# Fitting a nanobody to the acidic helices of a YbjN domain protein

How does a binder grip a surface where greasy patches lie among negative charges? Covering nonpolar side chains is usually favorable, but covering a carboxylate strips away its water, a cost that a hydrogen bond or opposite charge must repay. That is the problem at this largely helical site on a YbjN domain-containing protein from Actinomyces graevenitzii.

Target sequence: MSAQPQVNQERVKTWLENAGLEYTVDSAGIISVNFAVCTVVIGLQHDNFIWVRAVWKANLTCTDAALLQTYVNELNAKRFMPQLGIYGRNTDTPVLRAAVAGIIMEGMSDAQLDEFMDLAIAATEGALRELSTEHPELMGESE

Starting nanobody: EVQLVESGGGVVQPGGSLRLSCVASRITRSLRIMAWYRQTPGNQRDWLATIYFSNYTNYADSVKGRFTVSRDNAKNTVYLQMNSLRPEDTALYYCRDESTGYWGQGTLVTVSS

The two are predicted to dock like this:
Amino acid sequence: MSAQPQVNQERVKTWLENAGLEYTVDSAGIISVNFAVCTVVIGLQHDNFIWVRAVWKANLTCTDAALLQTYVNELNAKRFMPQLGIYGRNTDTPVLRAAVAGIIMEGMSDAQLDEFMDLAIAATEGALRELSTEHPELMGESE
Amino acid sequence: EVQLVESGGGVVQPGGSLRLSCVASRITRSLRIMAWYRQTPGNQRDWLATIYFSNYTNYADSVKGRFTVSRDNAKNTVYLQMNSLRPEDTALYYCRDESTGYWGQGTLVTVSS
Repeated sequence: MSAQPQVNQERVKTWLENAGLEYTVDSAGIISVNFAVCTVVIGLQHDNFIWVRAVWKANLTCTDAALLQTYVNELNAKRFMPQLGIYGRNTDTPVLRAAVAGIIMEGMSDAQLDEFMDLAIAATEGALRELSTEHPELMGESE
Repeated sequence: EVQLVESGGGVVQPGGSLRLSCVASRITRSLRIMAWYRQTPGNQRDWLATIYFSNYTNYADSVKGRFTVSRDNAKNTVYLQMNSLRPEDTALYYCRDESTGYWGQGTLVTVSS
């Protein structure tokens, strides 16, 4: 008896290619996909988790981050996913991330990976789209 | 590269409905993430709705409940069903391939009596 196929970087790359999404891979093996309002970053944490994090392209100051924290807390309390977080709050360049993770310890079928990737991107990018419409002043240069 | 052509715009009375289409031609790449935007003169384009690979969709608050985005992958077409139209929905409507950033040319919707 075998578990589902292992989820590894090559399967994620293949999924992205089949989806028609251009991506880059850094020296640490982290995958990045560029969208209008965010960069989606995908990584594997050992053989246990796959994580998808959308990094919002908003230009945040520490003051912006502080004002957004209450809103982030309210959304996290109301929604099952994605998880929103403000990173680097006490630095010159705080960022807001939306994140979804999946358990891959027992692998994933092709159908499971397809559904996870679709959901993770929709949830993370979608949440940041909503934020972008609510805070256009933070997005800097428009399209 | 991919070509996007919107159609279905026209003149409609308040409370009416229109269905816009966005047909992708020229190929080859699957159109996995597609969005609708609109623009009034002198303003930036406003995002309205995004449809992702499967059934996942997202909508701007201003159109949620009135507009529905859908797709027909066999025809490489994305639709925007617009119901309960209001004069402020008058705009040039665009589709966009979010994977590549390419825009269609737009289709005009006018809501007036």

All structures and changes in binding here come from computation, with nothing measured at the bench. Residues are numbered sequentially along each chain, not by an antibody scheme.

At the start, the nanobody's first binding loop, CDR1, lies near target Ala19 and Gly20. CDR2 follows the helix carrying target Asp118 and Ala122, while CDR3 and the framework meet target Arg129. Each round applies script-chosen swaps to the running best nanobody.

## Round 1: Phe53→Leu, Tyr56→Phe, Glu98→Ala

What comes of trimming two CDR2 aromatics and a CDR3 acid?

Prediction: The modelled interaction gets weaker. Phe53 originally rests against target Trp15 and Ala19, Tyr56 hydrogen-bonds to target Glu115, and Glu98 forms a salt bridge with target Arg129. The variant has no reliable pose, so its contacts are unknown, but the missing ring, hydroxyl or charge could each matter.

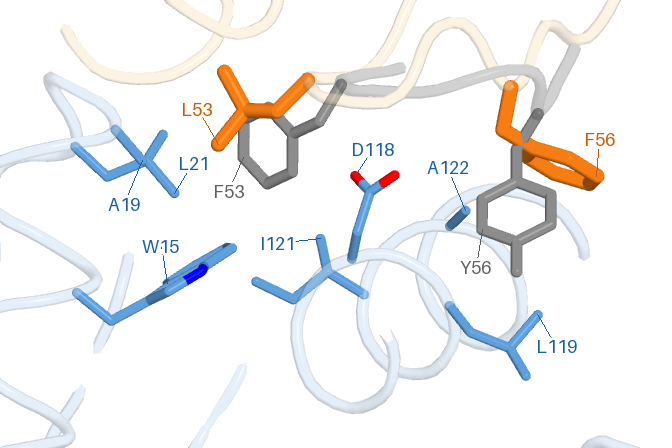
Phe53→Leu and Tyr56→Phe, with old side chains in gray, new ones in orange, and target residues including Trp15, Asp118 and Leu119 in blue. The close-ups each come from a single predicted structure, whose polar contacts are dashed; the description keeps to bonds found in a majority of the models.

## Round 2: Arg29→Lys, Arg96→Lys, Ser99→Gln

Can lysines replace arginines in CDR1 and CDR3, alongside a new glutamine?

Prediction: Computed binding weakens. Arg29 had bonded to the backbone of target Gly20, Arg96 sat near target Arg129, and Ser99 grazed target Gly20 and Leu21. The new arrangement is uncertain, though lysine at 96 keeps the positive charge that may repel target Arg129.

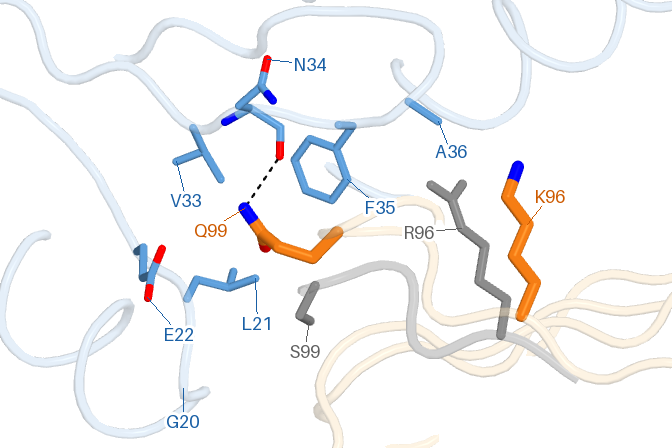
Ser99→Gln and Arg96→Lys, with target Gly20, Leu21 and Phe35.

## Round 3: Arg29→Lys, Tyr52→Trp, Ser54→Thr

What if that CDR1 lysine comes with bulkier CDR2 residues?

Prediction: The modelled interaction becomes much weaker. Tyr52 normally lies on target Ile121 and Ala122 and bonds to target Glu125, while Ser54 bonds to target Asp118. Tryptophan lacks tyrosine's hydroxyl and threonine adds a branch, either of which might upset this fit. No dependable structure shows whether they do.

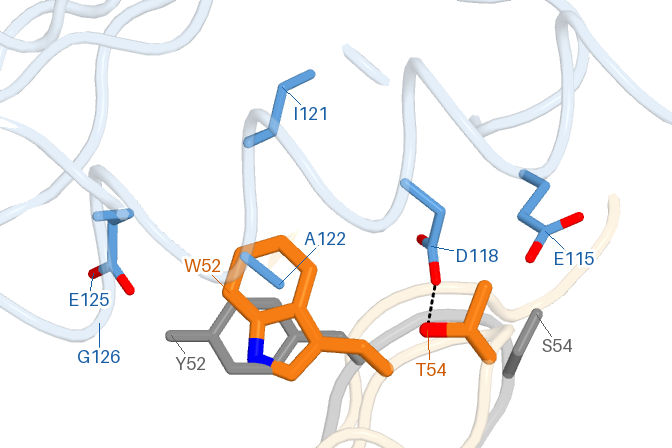
Tyr52→Trp and Ser54→Thr beside target Asp118, Ile121 and Glu125.

## Round 4: Tyr52→Phe, Arg96→Leu, Glu98→Gln

How does the binder fare without a CDR2 hydroxyl and two CDR3 charges?

Prediction: Expected binding is far weaker, and the nanobody cannot be placed with confidence. Any relief from taking Arg96 away from target Arg129 seems outweighed, perhaps because phenylalanine's ring cannot hydrogen-bond to target Glu125 and glutamine cannot form Glu98's salt bridge.

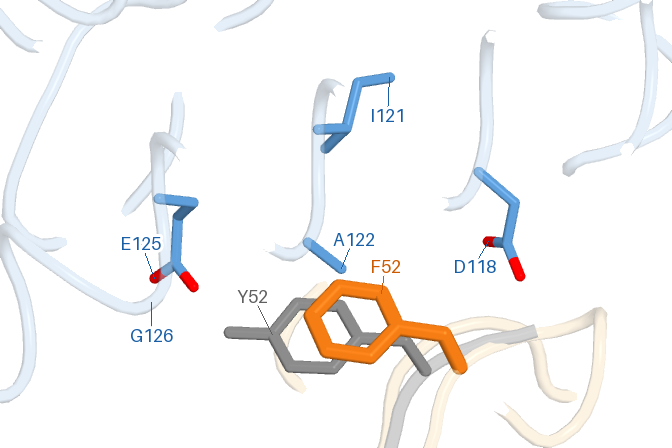
Tyr52→Phe with target Ile121, Ala122 and Glu125.

## Round 5: Tyr52→Gly, Phe53→Ala, Ser99→Leu

What happens when CDR2 sheds two rings and CDR3 takes a leucine?

Prediction: The computed interaction weakens sharply, leaving no trustworthy pose. The rings had covered target Trp15, Ala19, Ile121 and Ala122, a nonpolar surface that glycine and alanine probably cannot fill. Leucine may also crowd the target loop that Ser99 only brushed.

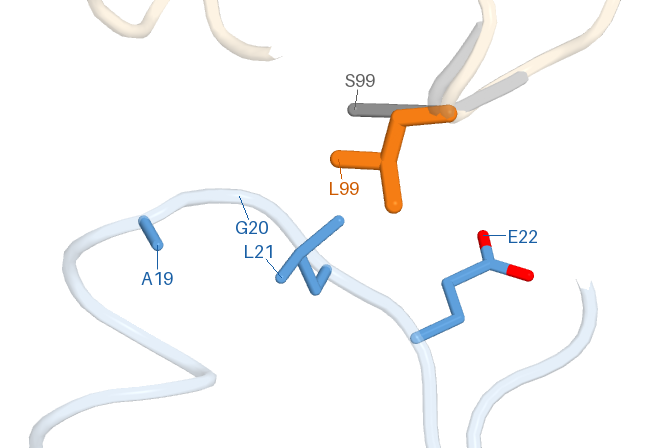
Ser99→Leu near target Gly20 and Leu21, with the variant laid onto the earlier design's pose.

## Round 6: Arg29→Ser, Thr50→Phe, Ser99→Thr

What does shrinking a CDR1 residue while enlarging one in each other loop do?

Prediction: A much weaker modelled interaction results. Serine may not reach target Gly20 as Arg29 did. Thr50 had only skimmed target Arg129, as Ser99 had target Leu21, but light contact need not mean spare room. With the pose unresolved, the cause stays open.

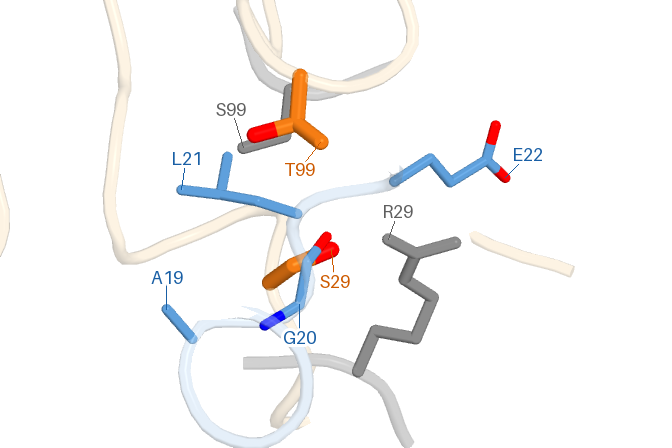
Arg29→Ser and Ser99→Thr superimposed on the earlier pose, beside target Ala19, Gly20 and Leu21.

## Round 7: Arg32→Phe, Glu98→Ile

Can hydrophobic residues stand in for charges in CDR1 and CDR3?

Prediction: Modelled binding falls steeply. Arg32 had bonded to the backbone of target Asn18 and leaned on target Ala19, while Glu98 paired with target Arg129. The variant's placement is unclear, but neither new side chain can make those polar links, which may explain the drop.

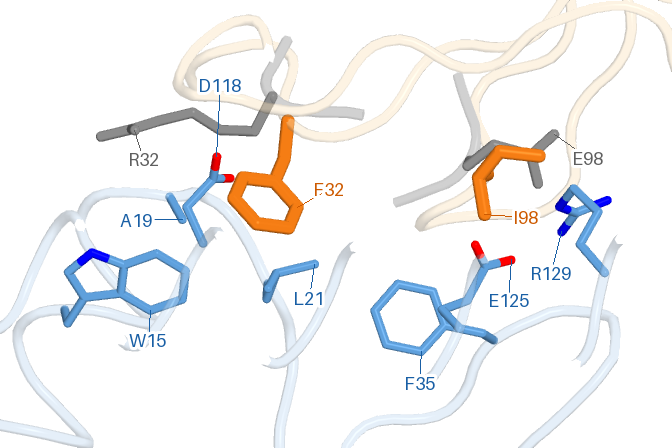
Arg32→Phe and Glu98→Ile with target Ala19, Phe35 and Arg129.

## Round 8: Ile33→Tyr, Thr50→Leu, Tyr52→Gly

What if CDR1 takes a ring while CDR2 gives one up and adds a leucine?

Prediction: The modelled interaction is far weaker, with no convincing binding geometry. Ile33 had nestled against target Leu21 and Phe35, where tyrosine may be too large. Leucine replaces a marginal contact with target Arg129, and glycine removes the ring that lay along the target helix.

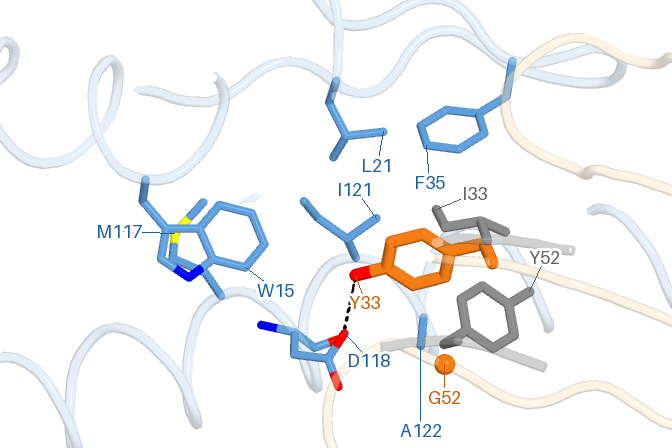
Ile33→Tyr and Tyr52→Gly among target Leu21, Phe35 and Ile121.

## Round 9: Arg29→Leu, Arg32→Ala

What follows from making two CDR1 arginines nonpolar?

Prediction: Computed binding gets much weaker. The arginines had donated hydrogen bonds to the target backbone at Gly20 and Asn18. No firm pose emerges, but losing donors and positive charge beside an acidic target is a plausible cost.

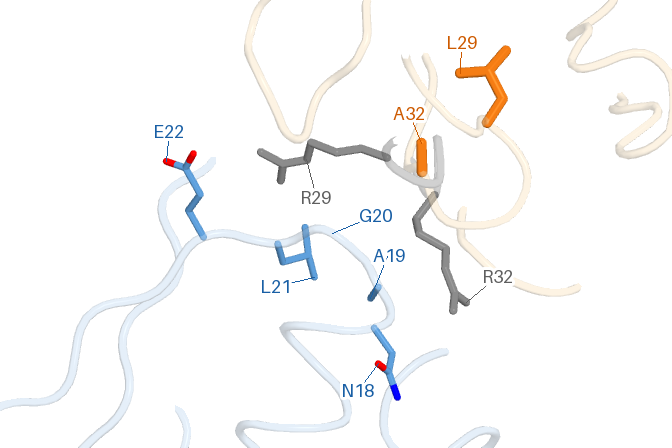
Arg29→Leu and Arg32→Ala overlaid on the earlier pose, with target Asn18, Ala19 and Gly20.

## Round 10: Ser54→Ala, Asn58→Gln, Ser99→Thr

Do three modest swaps across CDR2 and CDR3 make a difference?

Prediction: They weaken the modelled interaction. Alanine lacks the hydroxyl that Ser54 offered target Asp118. Asn58 had made only glancing contact with target Ala122 and Gly126, like Ser99 with target Gly20, and their replacements cannot be reliably located. The starting nanobody remains the running best.

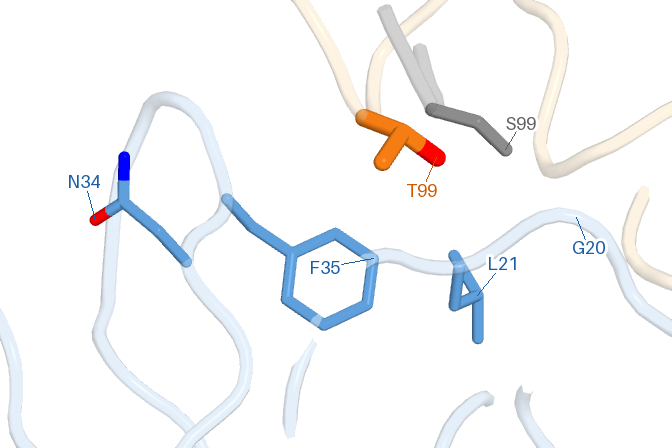
Ser99→Thr near target Gly20, Leu21 and Phe35.

## Round 11: Arg29→Tyr, Asn58→Tyr, Ser99→Ala

What about tyrosines in CDR1 and CDR2, with alanine in CDR3?

Prediction: The modelled interaction gets stronger. Where Asn58 hardly reached the helix, Tyr58 spreads over target Ala122, Gly126, Ala127 and Glu130 and hydrogen-bonds to the Ala122 backbone. Glycine and alanine leave a shallow surface that probably suits a flat ring. Tyr29 gives up arginine's hydrogen bond but covers target Ala19 and Gly20, and Ala99 settles against target Gly20 and Leu21.

Elsewhere, binder Ser30 gains a backbone hydrogen bond with target Asn18, and binder Arg32 now touches target Trp15 and pairs with target Asp114. Binder Phe53 lets go of target Asp118, and binder Tyr56 loses its bond to target Glu115. No single swap can take the credit, and all three pass into the running best.

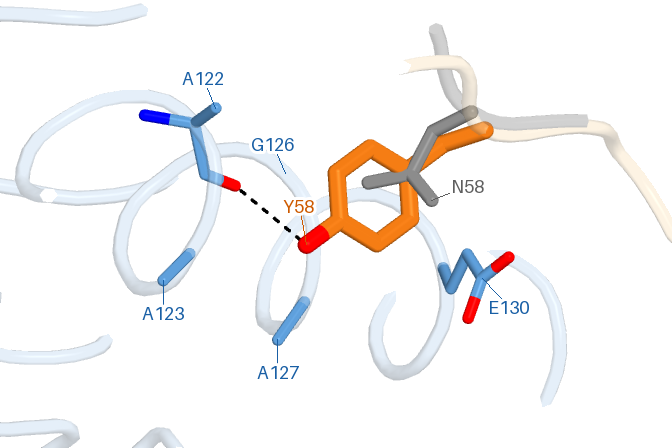
Asn58→Tyr with target Ala122, Gly126, Ala127 and Glu130.

## Round 12: Ser54→Leu, Ala99→Gly

How does this design respond to leucine in CDR2 and glycine in CDR3?

Prediction: Its expected binding becomes far weaker, and its pose doubtful. Leucine puts a hydrocarbon where serine bonded to target Asp118, possibly covering a charge without compensation. Glycine removes the methyl group that Ala99 presented to target Gly20 and Leu21.

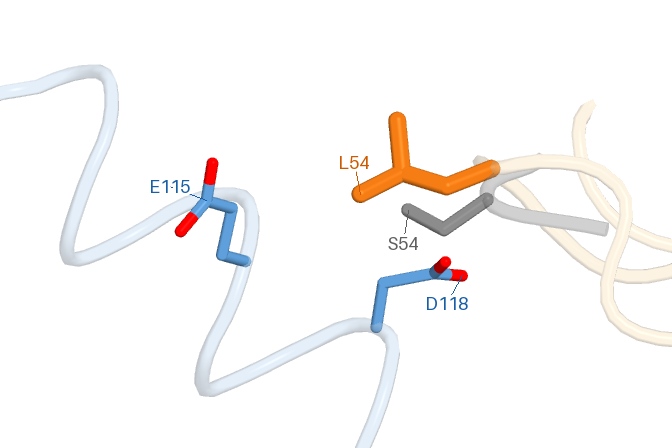
Ser54→Leu beside target Glu115 and Asp118.

## Round 13: Ser54→Arg, Asn55→Gly

What do arginine and glycine do side by side in CDR2?

Prediction: The modelled interaction grows much stronger. Serine had hydrogen-bonded to target Asp118, whereas Arg54 forms salt bridges with target Asp114 and Asp118 and lies against target Glu115. The aspartates are about a helical turn apart, a spacing that arginine's broad positive tip can span. Binder Arg32 also comes to rest against target Asp118.

Position 55 makes no lasting target contact before or after, but glycine could help the loop bend, so the gain belongs to the pair. Both join the running best.

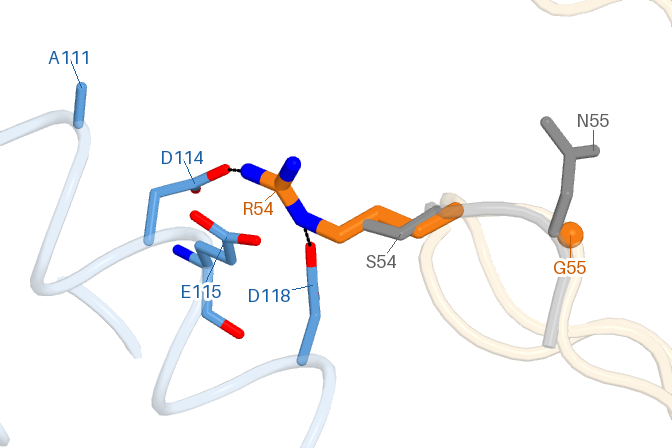
Ser54→Arg and Asn55→Gly with target Asp114, Glu115 and Asp118.

## Round 14: Tyr56→Trp, Tyr59→Gly, Ala99→Leu

What if one CDR2 ring grows, another goes, and CDR3 takes a leucine?

Prediction: Computed binding is much weaker. Tyr56 had fitted against target Leu119 and Ala122, and Ala99 against target Gly20 and Leu21, so larger replacements may crowd them. Tyr59 scarcely met target Glu130, though it could support the nanobody's own shape. The structure is too uncertain to separate these ideas.

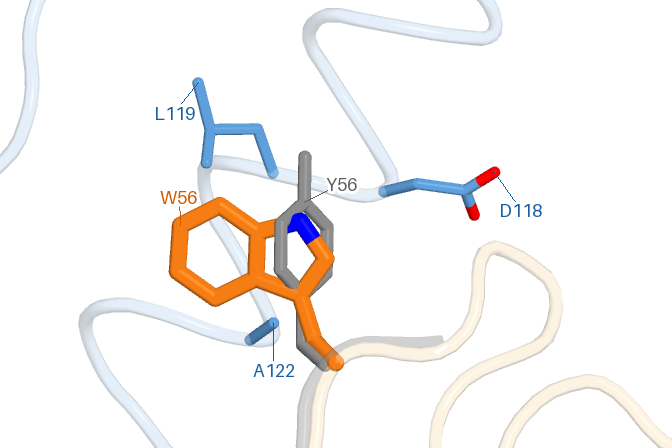
Tyr56→Trp placed on the earlier pose, with target Asp118, Leu119 and Ala122.

## Round 15: Ser30→Asp, Tyr59→Gln, Glu98→Thr

What comes of adding an acid to CDR1, removing one from CDR3 and putting glutamine in CDR2?

Prediction: The modelled interaction weakens. Asp30 keeps the backbone bond to target Asn18 and adds packing there, while Gln59, like tyrosine, only grazes target Glu130. Thr98 touches target Phe35 but forfeits the salt bridge to target Arg129. That loss is a likely contributor, as is a new acid near a negative surface.

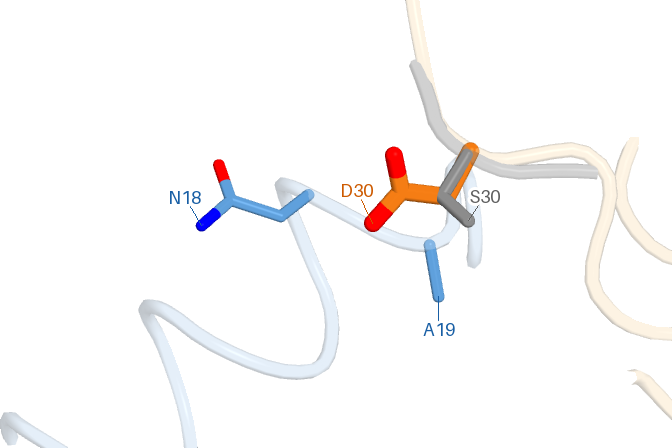
Ser30→Asp beside target Asn18 and Ala19.

## Round 16: Arg32→Lys, Arg54→Tyr, Ala99→Pro

Can lysine and tyrosine take over from the CDR1 and CDR2 arginines, with proline in CDR3?

Prediction: A far weaker computed interaction follows. Both arginines had paired with target Asp114 and Asp118. Lys32 keeps only the bridge to Asp114, and Tyr54 substitutes packing and neutral hydrogen bonds, suggesting that charge pairing matters here. Pro99 retains alanine's contacts, but binder Tyr52 loses a bond to the backbone of target Gly126 and binder Tyr58 slips off target Ala127.

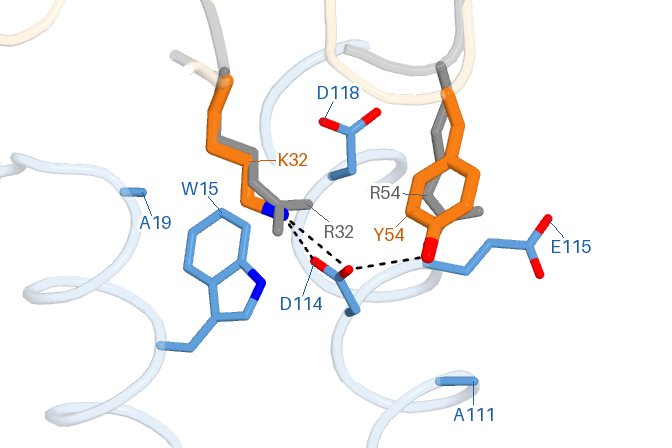
Arg54→Tyr and Arg32→Lys with target Trp15, Asp114 and Asp118.

## Round 17: Tyr29→Ser, Arg54→Asn

How do smaller polar residues serve in CDR1 and CDR2?

Prediction: The modelled interaction gets much weaker, without a credible pose. Serine lacks the ring that covered target Ala19 and Gly20, and asparagine has neither the reach nor the charge that Arg54 brought to target Asp114 and Asp118. Either could contribute, and the running best stands.

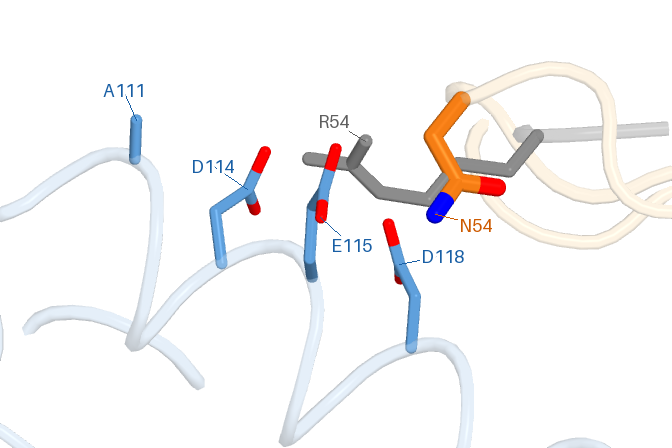
Arg54→Asn near target Asp114, Glu115 and Asp118.

## The resulting nanobody

The best design overall comes from round 13 and carries Arg29→Tyr, Ser54→Arg, Asn55→Gly, Asn58→Tyr and Ser99→Ala. Its interface is confidently modelled, and its predicted binding is far stronger than the starting nanobody's.

Final sequence: EVQLVESGGGVVQPGGSLRLSCVASRITYSLRIMAWYRQTPGNQRDWLATIYFRGYTYYADSVKGRFTVSRDNAKNTVYLQMNSLRPEDTALYYCRDEATGYWGQGTLVTVSS

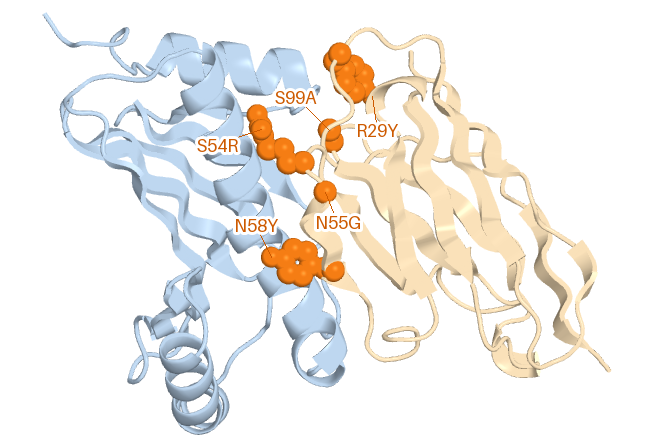
The whole final complex, with the target in pale blue, the binder in pale orange and side chains that differ from the start as orange spheres.

## What this target wants from a binder

The predictions favor long, positive side chains facing target Asp114 and Asp118, supplied by binder Arg32 and Arg54. Further along that helix they favor tyrosines at binder positions 52, 56 and 58, whose rings gather around target Ala122, with Tyr52 and Tyr58 adding hydrogen bonds. The charge preference reverses at target Arg129, which pairs with binder Glu98 and meets framework Tyr37 and Trp47.

Around target Ala19, Gly20, Leu21 and Phe35, the favored design offers close nonpolar contact through a ring at binder position 29, isoleucine at 33 and a small alanine at 99.

The predictions argue against replacing binder Tyr52 or Arg32, neutralizing Arg54 or Glu98, and putting bulk at 99. Because every swap came with others, these preferences are inferences, but together they favor opposite charges against the target's charged patches and flat rings over its smallest residues.